The target is a TIGR01244 family phosphatase from Erythrobacteraceae, possibly just one domain of it.

Target sequence: MELNQICDEFSATGQISPADLQQIAAAGFKTIVDNRPDGEAPDQPSSADMEAAAHKLGLGFAYIPIIPGQLSEHEAQELRQVMATMQAPVLGYCRSGARTAALWQLYSNLPADPPKLGS

Starting antibody Fv, numbered sequentially along its heavy (H:) and light (L:) chains: VH: QVQLVQSGAEVKKPGASVKVSCKASGYTSTNYIVHWVRQAPGQGLEWMGRIYVKYDDTKYAPRLQDRVTMTRDTSTSTVYMELSSLRSEDTAVYYCASGTPLMDYWGQGTTVTVSS VL: DVVMTQSPLSLPVTLGQPASISCKSSQSVLDLDGEYWLNWFQQRPGQSPRRLIYQASNRAPGVPDRFSGSGSGTDFTLKISRVEAEDVGVYYCLQDLLLPLLFGQGTRLEIK

Computed backbone of the complex, before any changes:
Amino acid sequence: MELNQICDEFSATGQISPADLQQIAAAGFKTIVDNRPDGEAPDQPSSADMEAAAHKLGLGFAYIPIIPGQLSEHEAQELRQVMATMQAPVLGYCRSGARTAALWQLYSNLPADPPKLGS
Amino acid sequence: QVQLVQSGAEVKKPGASVKVSCKASGYTSTNYIVHWVRQAPGQGLEWMGRIYVKYDDTKYAPRLQDRVTMTRDTSTSTVYMELSSLRSEDTAVYYCASGTPLMDYWGQGTTVTVSS
Amino acid sequence: DVVMTQSPLSLPVTLGQPASISCKSSQSVLDLDGEYWLNWFQQRPGQSPRRLIYQASNRAPGVPDRFSGSGSGTDFTLKISRVEAEDVGVYYCLQDLLLPLLFGQGTRLEIK
């Protein structure tokens, strides 16, 4: 399993399986972010199966699917919530890890929380 | 399995509006996109726009953006496409299509006829 | 905008013979993962479109193996190794990496 450590708190990787999660937990990761939309490939584990396997190992799990070419501030805001409320270090994954890395970049460049919406 | 079921055929006069529904069953969350695609008689497929249901986020084809509105009702798992200021050239079969990341599932189509 | 250009627009084919349809995109549809987001759809007379090929070369579930997709850069091809009567219809290419989506013009396949 080849990991792209982006910073102390966040790493990106390609597709993982429920069987990989034991090694991932042993490596010290606390939270998994699934960035790959369900059904993208026929042999892809579902987000539900990954979540169940992660919880059995005491890992946090969030499903933030990134549709290729359509990454937006919506997903970055969801990652902001994950990084604020869940335990680091976090491992995100998609097919190759590239969308996860792009998500981190967008998240890192988000402006500070906007003022409360009035209306 | 995901299924998309559309509302029935419509006959409208020029200048009116039409609102076509697309009920999506089989999704377990709102993490999906619905595209709208139309086809005039004897013509090819024209993408009209899409709505990302979770975020209520819409993107429209530039040629239609002044006349098309897409909305959702998450309580009924239904999306709507409304086209205003109808013209005779809007006569077409209107499809909804969905499937992340791809259009795996297509509705049966809704015929809209605009005639004076 | 990414314009998809198909050729030919009309394709009469003898039963059992191969068919080939070209699609060219006006710019790259290669994603960050190195995958081409190019799709082929079939529309039989009177039916909704159906996906045949995704990511340039993968057959969708239930699609016969006589259908194959290939291509790189901006040039993509759909091939039918031996045309059968049920293959009559219109074939469209579409990229789904960049908005707005623009279908190819369509290729009408007919048995001659």

All structures and binding effects described here are computer predictions, not laboratory measurements.

What follows from leucine in place of H:Val53 and arginine in place of L:Leu101, neither of which steadily touches the target?

Result: The candidate is more likely to bind, by the model, and becomes the incumbent. H:Leu53 makes no steady contact and L:Arg101 only grazes the target's Gln70 (target residues carry no prefix). Elsewhere, H:Asn31 gains packing on Tyr63 and H:Pro101 on Ile67, so the benefit may be indirect.

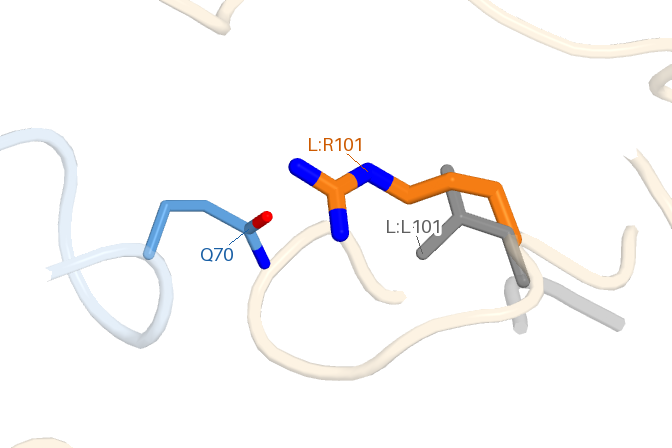
Arginine in place of L:Leu101 near Gln70, with the old side chain gray, the new one orange and target residues blue. The close-ups each come from a single predicted structure, whose polar contacts are dashed; the text goes by what most predictions agree on, which may be fewer bonds.

H:Tyr55 packs on the helix residues His74 and Glu78 and hydrogen-bonds to Glu78, while L:Gly34 grazes Arg95. What if they become arginine and alanine, respectively?

Result: The pair is predicted to be severely damaging, and no reliable pose emerges. Arginine could in principle pair with Glu78, but may be a poor substitute for a flat ring against this helix.

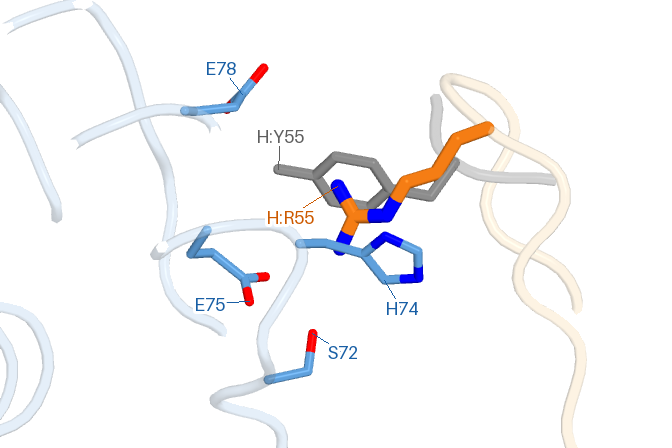
Arginine in place of H:Tyr55, overlaid on the earlier pose, with His74, Glu75 and Glu78.

How does the design fare with leucine in place of that same H:Tyr55, and tyrosine in place of H:Ile33, which packs on Ile67?

Result: It scores far below the incumbent, with no dependable placement on the target. Leucine lacks tyrosine's ring and hydroxyl, and H:Tyr33 may crowd Ile67; either could be responsible.

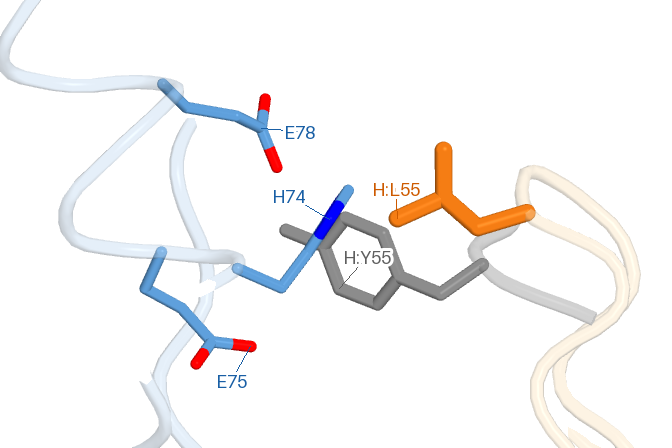
Leucine in place of H:Tyr55, with His74, Glu75 and Glu78.

L:Asp33 binds against Arg95 and Ser96, forms a salt bridge with Arg99 and lies near the like-charged Glu40. L:Trp37 packs on Glu40 and Pro68. What do glutamate at L:33 and tyrosine at L:37 do?

Result: They are predicted to be tolerated, with no real gain, so the incumbent stays. L:Glu33 keeps the salt bridge and adds hydrogen bonds to the backbone of Arg95 and Ser96. L:Tyr37 packs only on Pro68, and H:Arg50 loses its hydrogen bond to Gln70. Gains and losses may cancel.

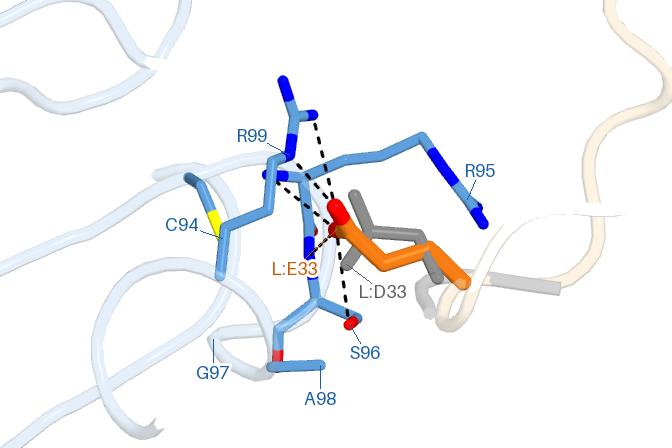
Glutamate in place of L:Asp33, with Arg95, Ser96 and Arg99.

Suppose proline replaces H:Tyr52, which packs on Ile67, and arginine replaces L:Gly34, at the edge of Arg95. What happens?

Result: Binding is far less likely, by the model, which cannot settle on a pose. Proline removes an aromatic surface and may distort CDR-H2, while the new arginine could repel Arg95.

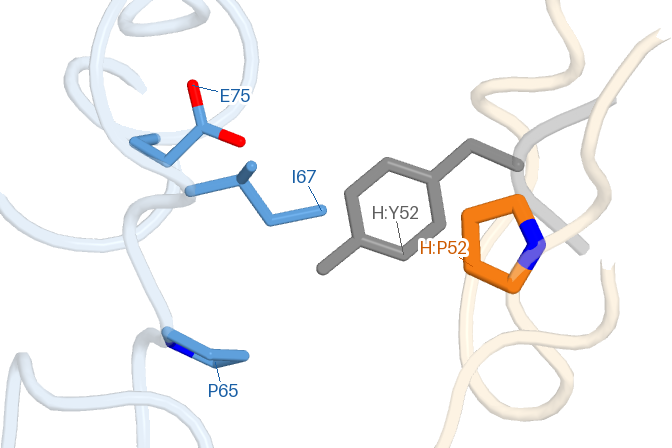
Proline in place of H:Tyr52, with Pro65, Ile67 and Glu75.

What if proline in place of H:Tyr52 comes instead with arginine in place of H:Lys54, the salt-bridge partner of Glu78?

Result: This too is expected to hurt badly, and the pose is again uncertain. Arginine preserves the positive charge, so suspicion falls on the proline common to both candidates, though it is never tried alone.

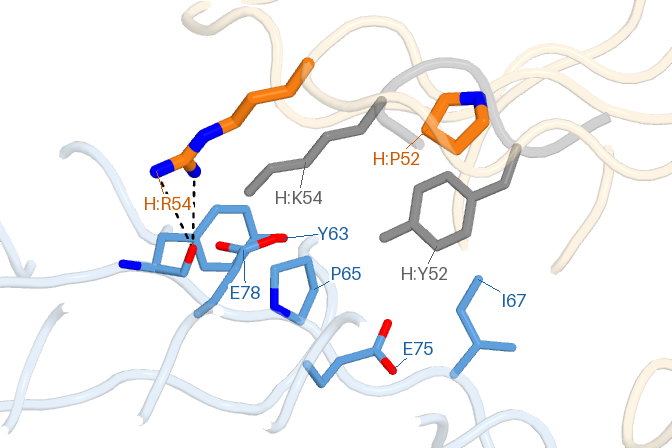
Arginine in place of H:Lys54 and proline in place of H:Tyr52, with Ile67 and Glu78.

The framework residue L:Tyr54 brushes Glu40 and Pro42. What comes of phenylalanine there, with asparagine in place of H:Lys54, opposite Glu78?

Result: The candidate scores far below the incumbent and has no trustworthy pose. Short, neutral asparagine cannot form the salt bridge, a likelier cause than the loss of a peripheral hydroxyl.

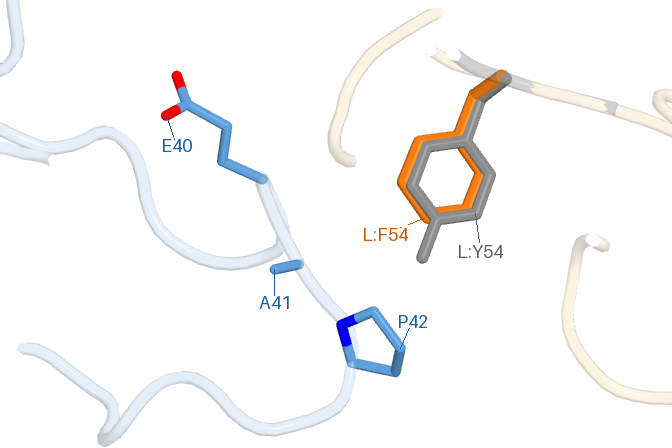
Phenylalanine in place of L:Tyr54, overlaid on the earlier pose, with Glu40, Ala41 and Pro42.

H:Asn31 packs on Tyr63 and Pro65, whereas H:Met103 has no steady target contact. What is the effect of aspartate at H:31 and arginine at H:103?

Result: The pair is predicted to be strongly advantageous and joins the earlier two mutations in a new incumbent. H:Asp31 packs only on Tyr63, and H:Arg103 has no steady contact either. CDR-H3, however, engages differently: H:Thr100 hydrogen-bonds to the backbone of Gly39, both it and H:Leu102 pack on that glycine, and H:Pro101 leaves Ile67. L:Asp33 also no longer sits close to Glu40. A better-seated CDR-H3 is a plausible explanation.

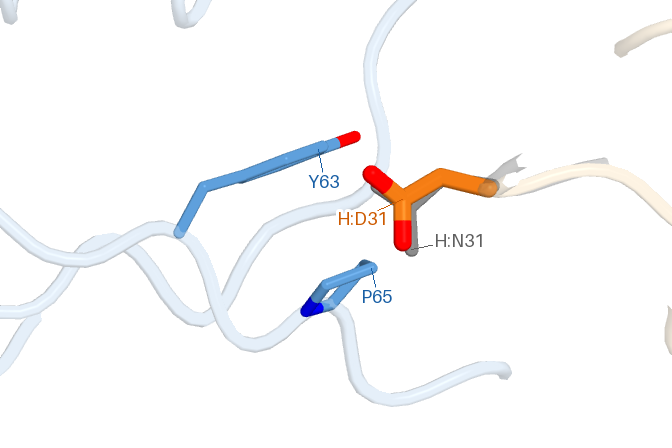
Aspartate in place of H:Asn31, with Tyr63 and Pro65.

What about isoleucine in place of L:Trp37, which lies on Glu40 and Pro68, and glutamine in place of L:Leu99, which packs on Gln70?

Result: The candidate scores about level with the incumbent, which is retained. L:Ile37 holds Pro68 but not Glu40, L:Gln99 only skims Gln70, and L:Asp33 gains a hydrogen bond to the Ser96 backbone. A smaller hydrophobic side chain apparently suffices against Pro68.

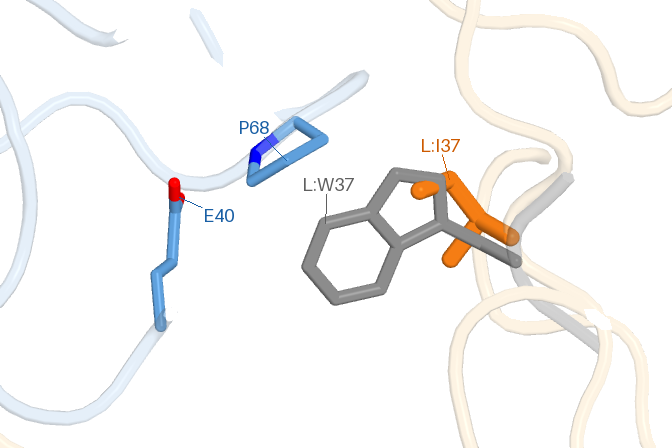
Isoleucine in place of L:Trp37, with Glu40 and Pro68.

H:Pro101 now packs on Glu40, as does L:Trp37. How do aspartate in place of the proline and tyrosine in place of the tryptophan fare?

Result: The design is less likely to bind, by the model. H:Asp101 sets a negative charge beside Glu40, and L:Tyr37 packs only on Pro68. Packing also disappears between H:Asp31 and Tyr63, H:Asp57 and His74, and H:Thr100 and Gly39. Since L:Tyr37 was tolerated earlier, charge repulsion is the likelier cause.

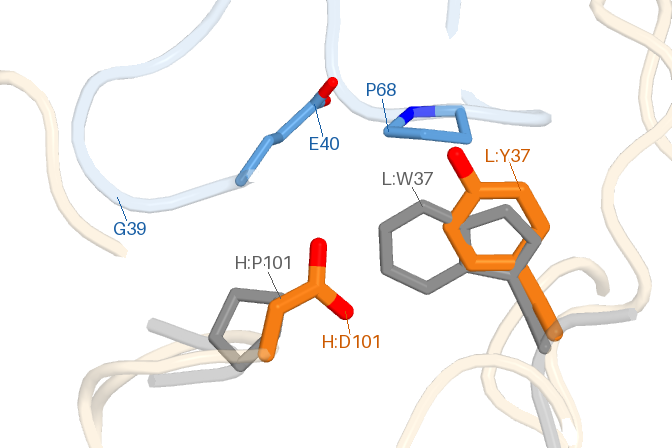
Tyrosine in place of L:Trp37 and aspartate in place of H:Pro101, with Gly39, Glu40 and Pro68.

What if alanine takes the place of H:Pro101 against Glu40, while H:Asp31, on Tyr63, reverts to asparagine?

Result: The changes are predicted to be roughly neutral and are not kept. H:Asn31 regains Pro65, H:Ala101 lightly touches Gly39 and Glu40, and H:Thr100 loses its hydrogen bond to Gly39. Neither that bond nor H:Asp31 seems essential, which hints, without proof, that H:Arg103 drove the earlier gain.

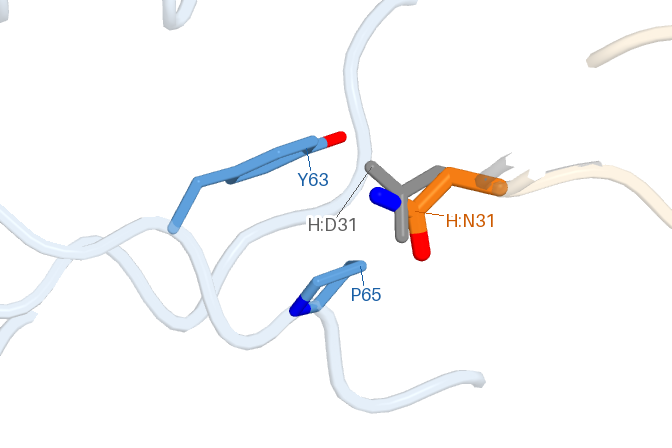
Asparagine in place of H:Asp31, with Tyr63 and Pro65.

Consider phenylalanine in place of H:Tyr55, on His74 and Glu78, with glycine in place of L:Asp96, which grazes Pro68 and Gln70. Where does this candidate land?

Result: It scores below the incumbent. H:Phe55 keeps the packing but cannot hydrogen-bond to Glu78, L:Gly96 brushes only Pro68, and H:Asp31 loses Tyr63. The tyrosine hydroxyl probably matters, although the glycine may share the blame.

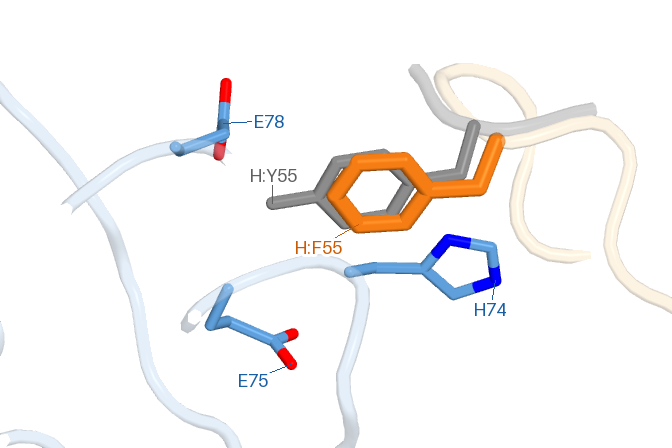
Phenylalanine in place of H:Tyr55, with His74, Glu75 and Glu78.

What does histidine do in place of H:Tyr55 on that helix, together with aspartate in place of H:Pro101 at Glu40?

Result: The combination is expected to hurt greatly, leaving no credible pose. Histidine's shorter side chain may not reach Glu78 as tyrosine does, compounding the likely repulsion between H:Asp101 and Glu40.

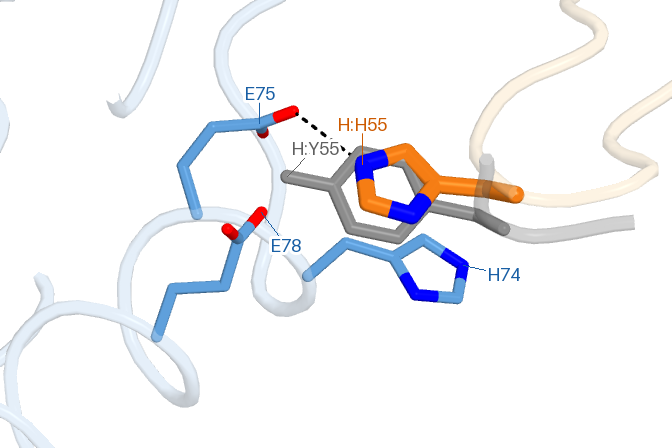
Histidine in place of H:Tyr55, with His74, Glu75 and Glu78.

L:Glu35 packs on Arg95 and forms a salt bridge with it, and L:Trp37 covers Glu40 and Pro68. What if both become tyrosine?

Result: The model makes this candidate less likely to bind. L:Tyr35 packs on and hydrogen-bonds to Arg95, whose salt bridge passes to L:Asp33. L:Tyr37 keeps only Pro68, H:Asp31 loses Tyr63, and L:Asp31 loses Pro68. Arg95 seems to prefer an acidic partner at L:35.

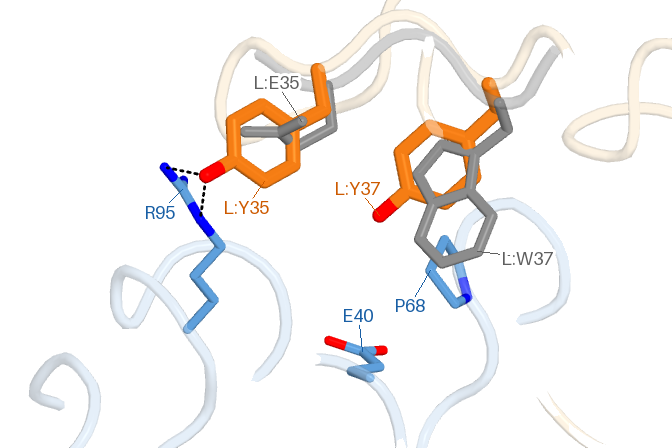
Tyrosines in place of L:Trp37 and L:Glu35, with Glu40, Pro68 and Arg95.

H:Leu102 packs on Gly39, Ala41 and Pro42. What follows from tyrosine there, with proline in place of H:Tyr55 against His74 and Glu78?

Result: The mutations are predicted to be heavily damaging. H:Tyr102 adds packing on Glu40, but H:Pro55 makes no steady contact, H:Lys54 loses its salt bridge and H:Asp57 leaves His74. H:Thr100 also loses its hydrogen bond, and L:Asp33 is again near Glu40. Proline probably disrupts the hold of CDR-H2 on the helix.

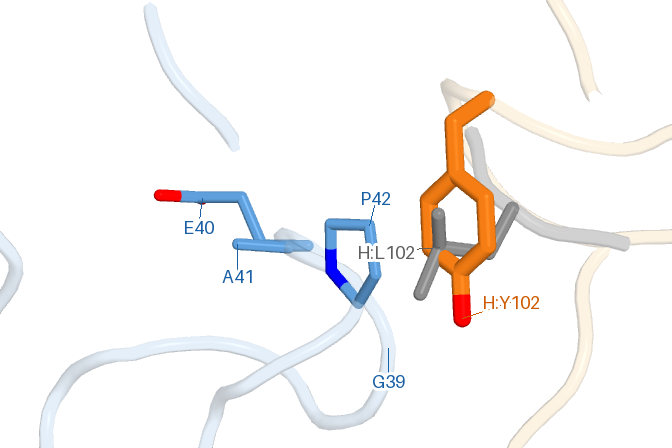
Tyrosine in place of H:Leu102, with Gly39, Glu40, Ala41 and Pro42.

How does phenylalanine fare in place of H:Tyr55, Glu78's hydrogen-bond partner, when tyrosine also replaces H:Arg50, which now only brushes Gln70?

Result: The candidate scores far below the incumbent. H:Phe55 packs on His74, Glu75 and Glu78 without the hydrogen bond, and H:Tyr50 still just skims Gln70. The missing hydroxyl may contribute, but the contacts do not explain so large a drop.

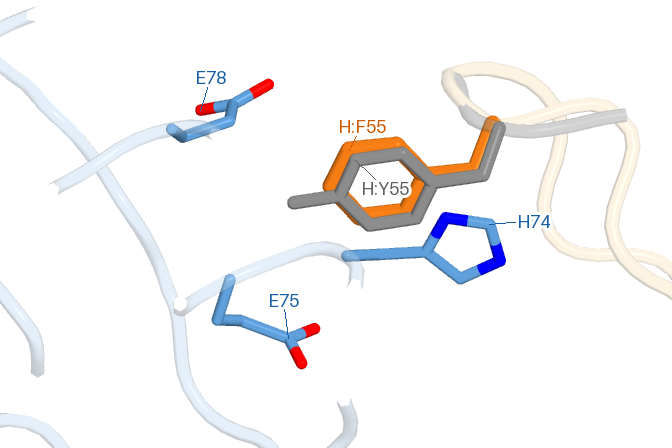
Phenylalanine in place of H:Tyr55, with His74, Glu75 and Glu78.

The best design overall carries H:Asp31, H:Leu53, H:Arg103 and L:Arg101. It scores far above the start, and its predicted interface is confident.

Final sequence: VH: QVQLVQSGAEVKKPGASVKVSCKASGYTSTDYIVHWVRQAPGQGLEWMGRIYLKYDDTKYAPRLQDRVTMTRDTSTSTVYMELSSLRSEDTAVYYCASGTPLRDYWGQGTTVTVSS VL: DVVMTQSPLSLPVTLGQPASISCKSSQSVLDLDGEYWLNWFQQRPGQSPRRLIYQASNRAPGVPDRFSGSGSGTDFTLKISRVEAEDVGVYYCLQDLLLPRLFGQGTRLEIK

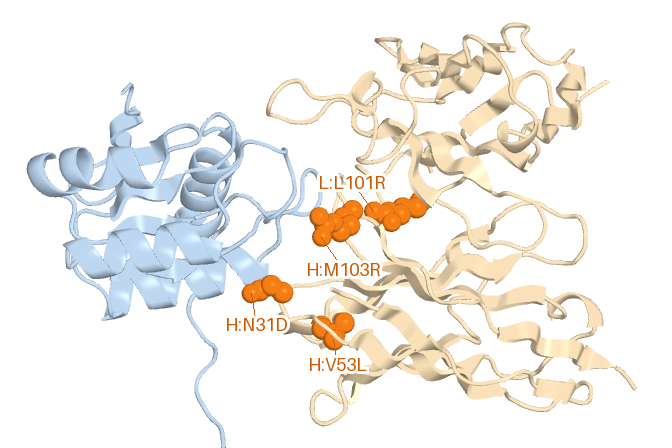
The final complex, with the target pale blue, the binder pale orange and side chains that differ from the start as orange spheres.

Against this target, the predictions favor an intact CDR-H2 on the His74 and Glu78 helix: tyrosine at H:55 for its ring and hydroxyl, a positive charge at H:54, and H:Asp57 beside His74. Every candidate lacking H:Tyr55 scores lower, though each carries a second mutation. They also favor acidic residues at L:33 and L:35 facing Arg99 and Arg95, with either aspartate or glutamate acceptable at L:33.

Between these patches, the predictions favor hydrophobic packing, with H:Ile33 and H:Tyr52 on Ile67, and L:Trp37 and L:Leu97 on Pro68, although L:37 can be smaller. The loop from Gly39 to Pro42 suits uncharged residues at H:100 to H:102. The modelled gains come with changes largely outside direct contact, so H:Leu53, H:Arg103 and L:Arg101 are worth retaining. The predictions argue against proline at H:52 or H:55, a negative charge at H:101 beside Glu40, and giving up the charged partners of Glu78 or Arg95.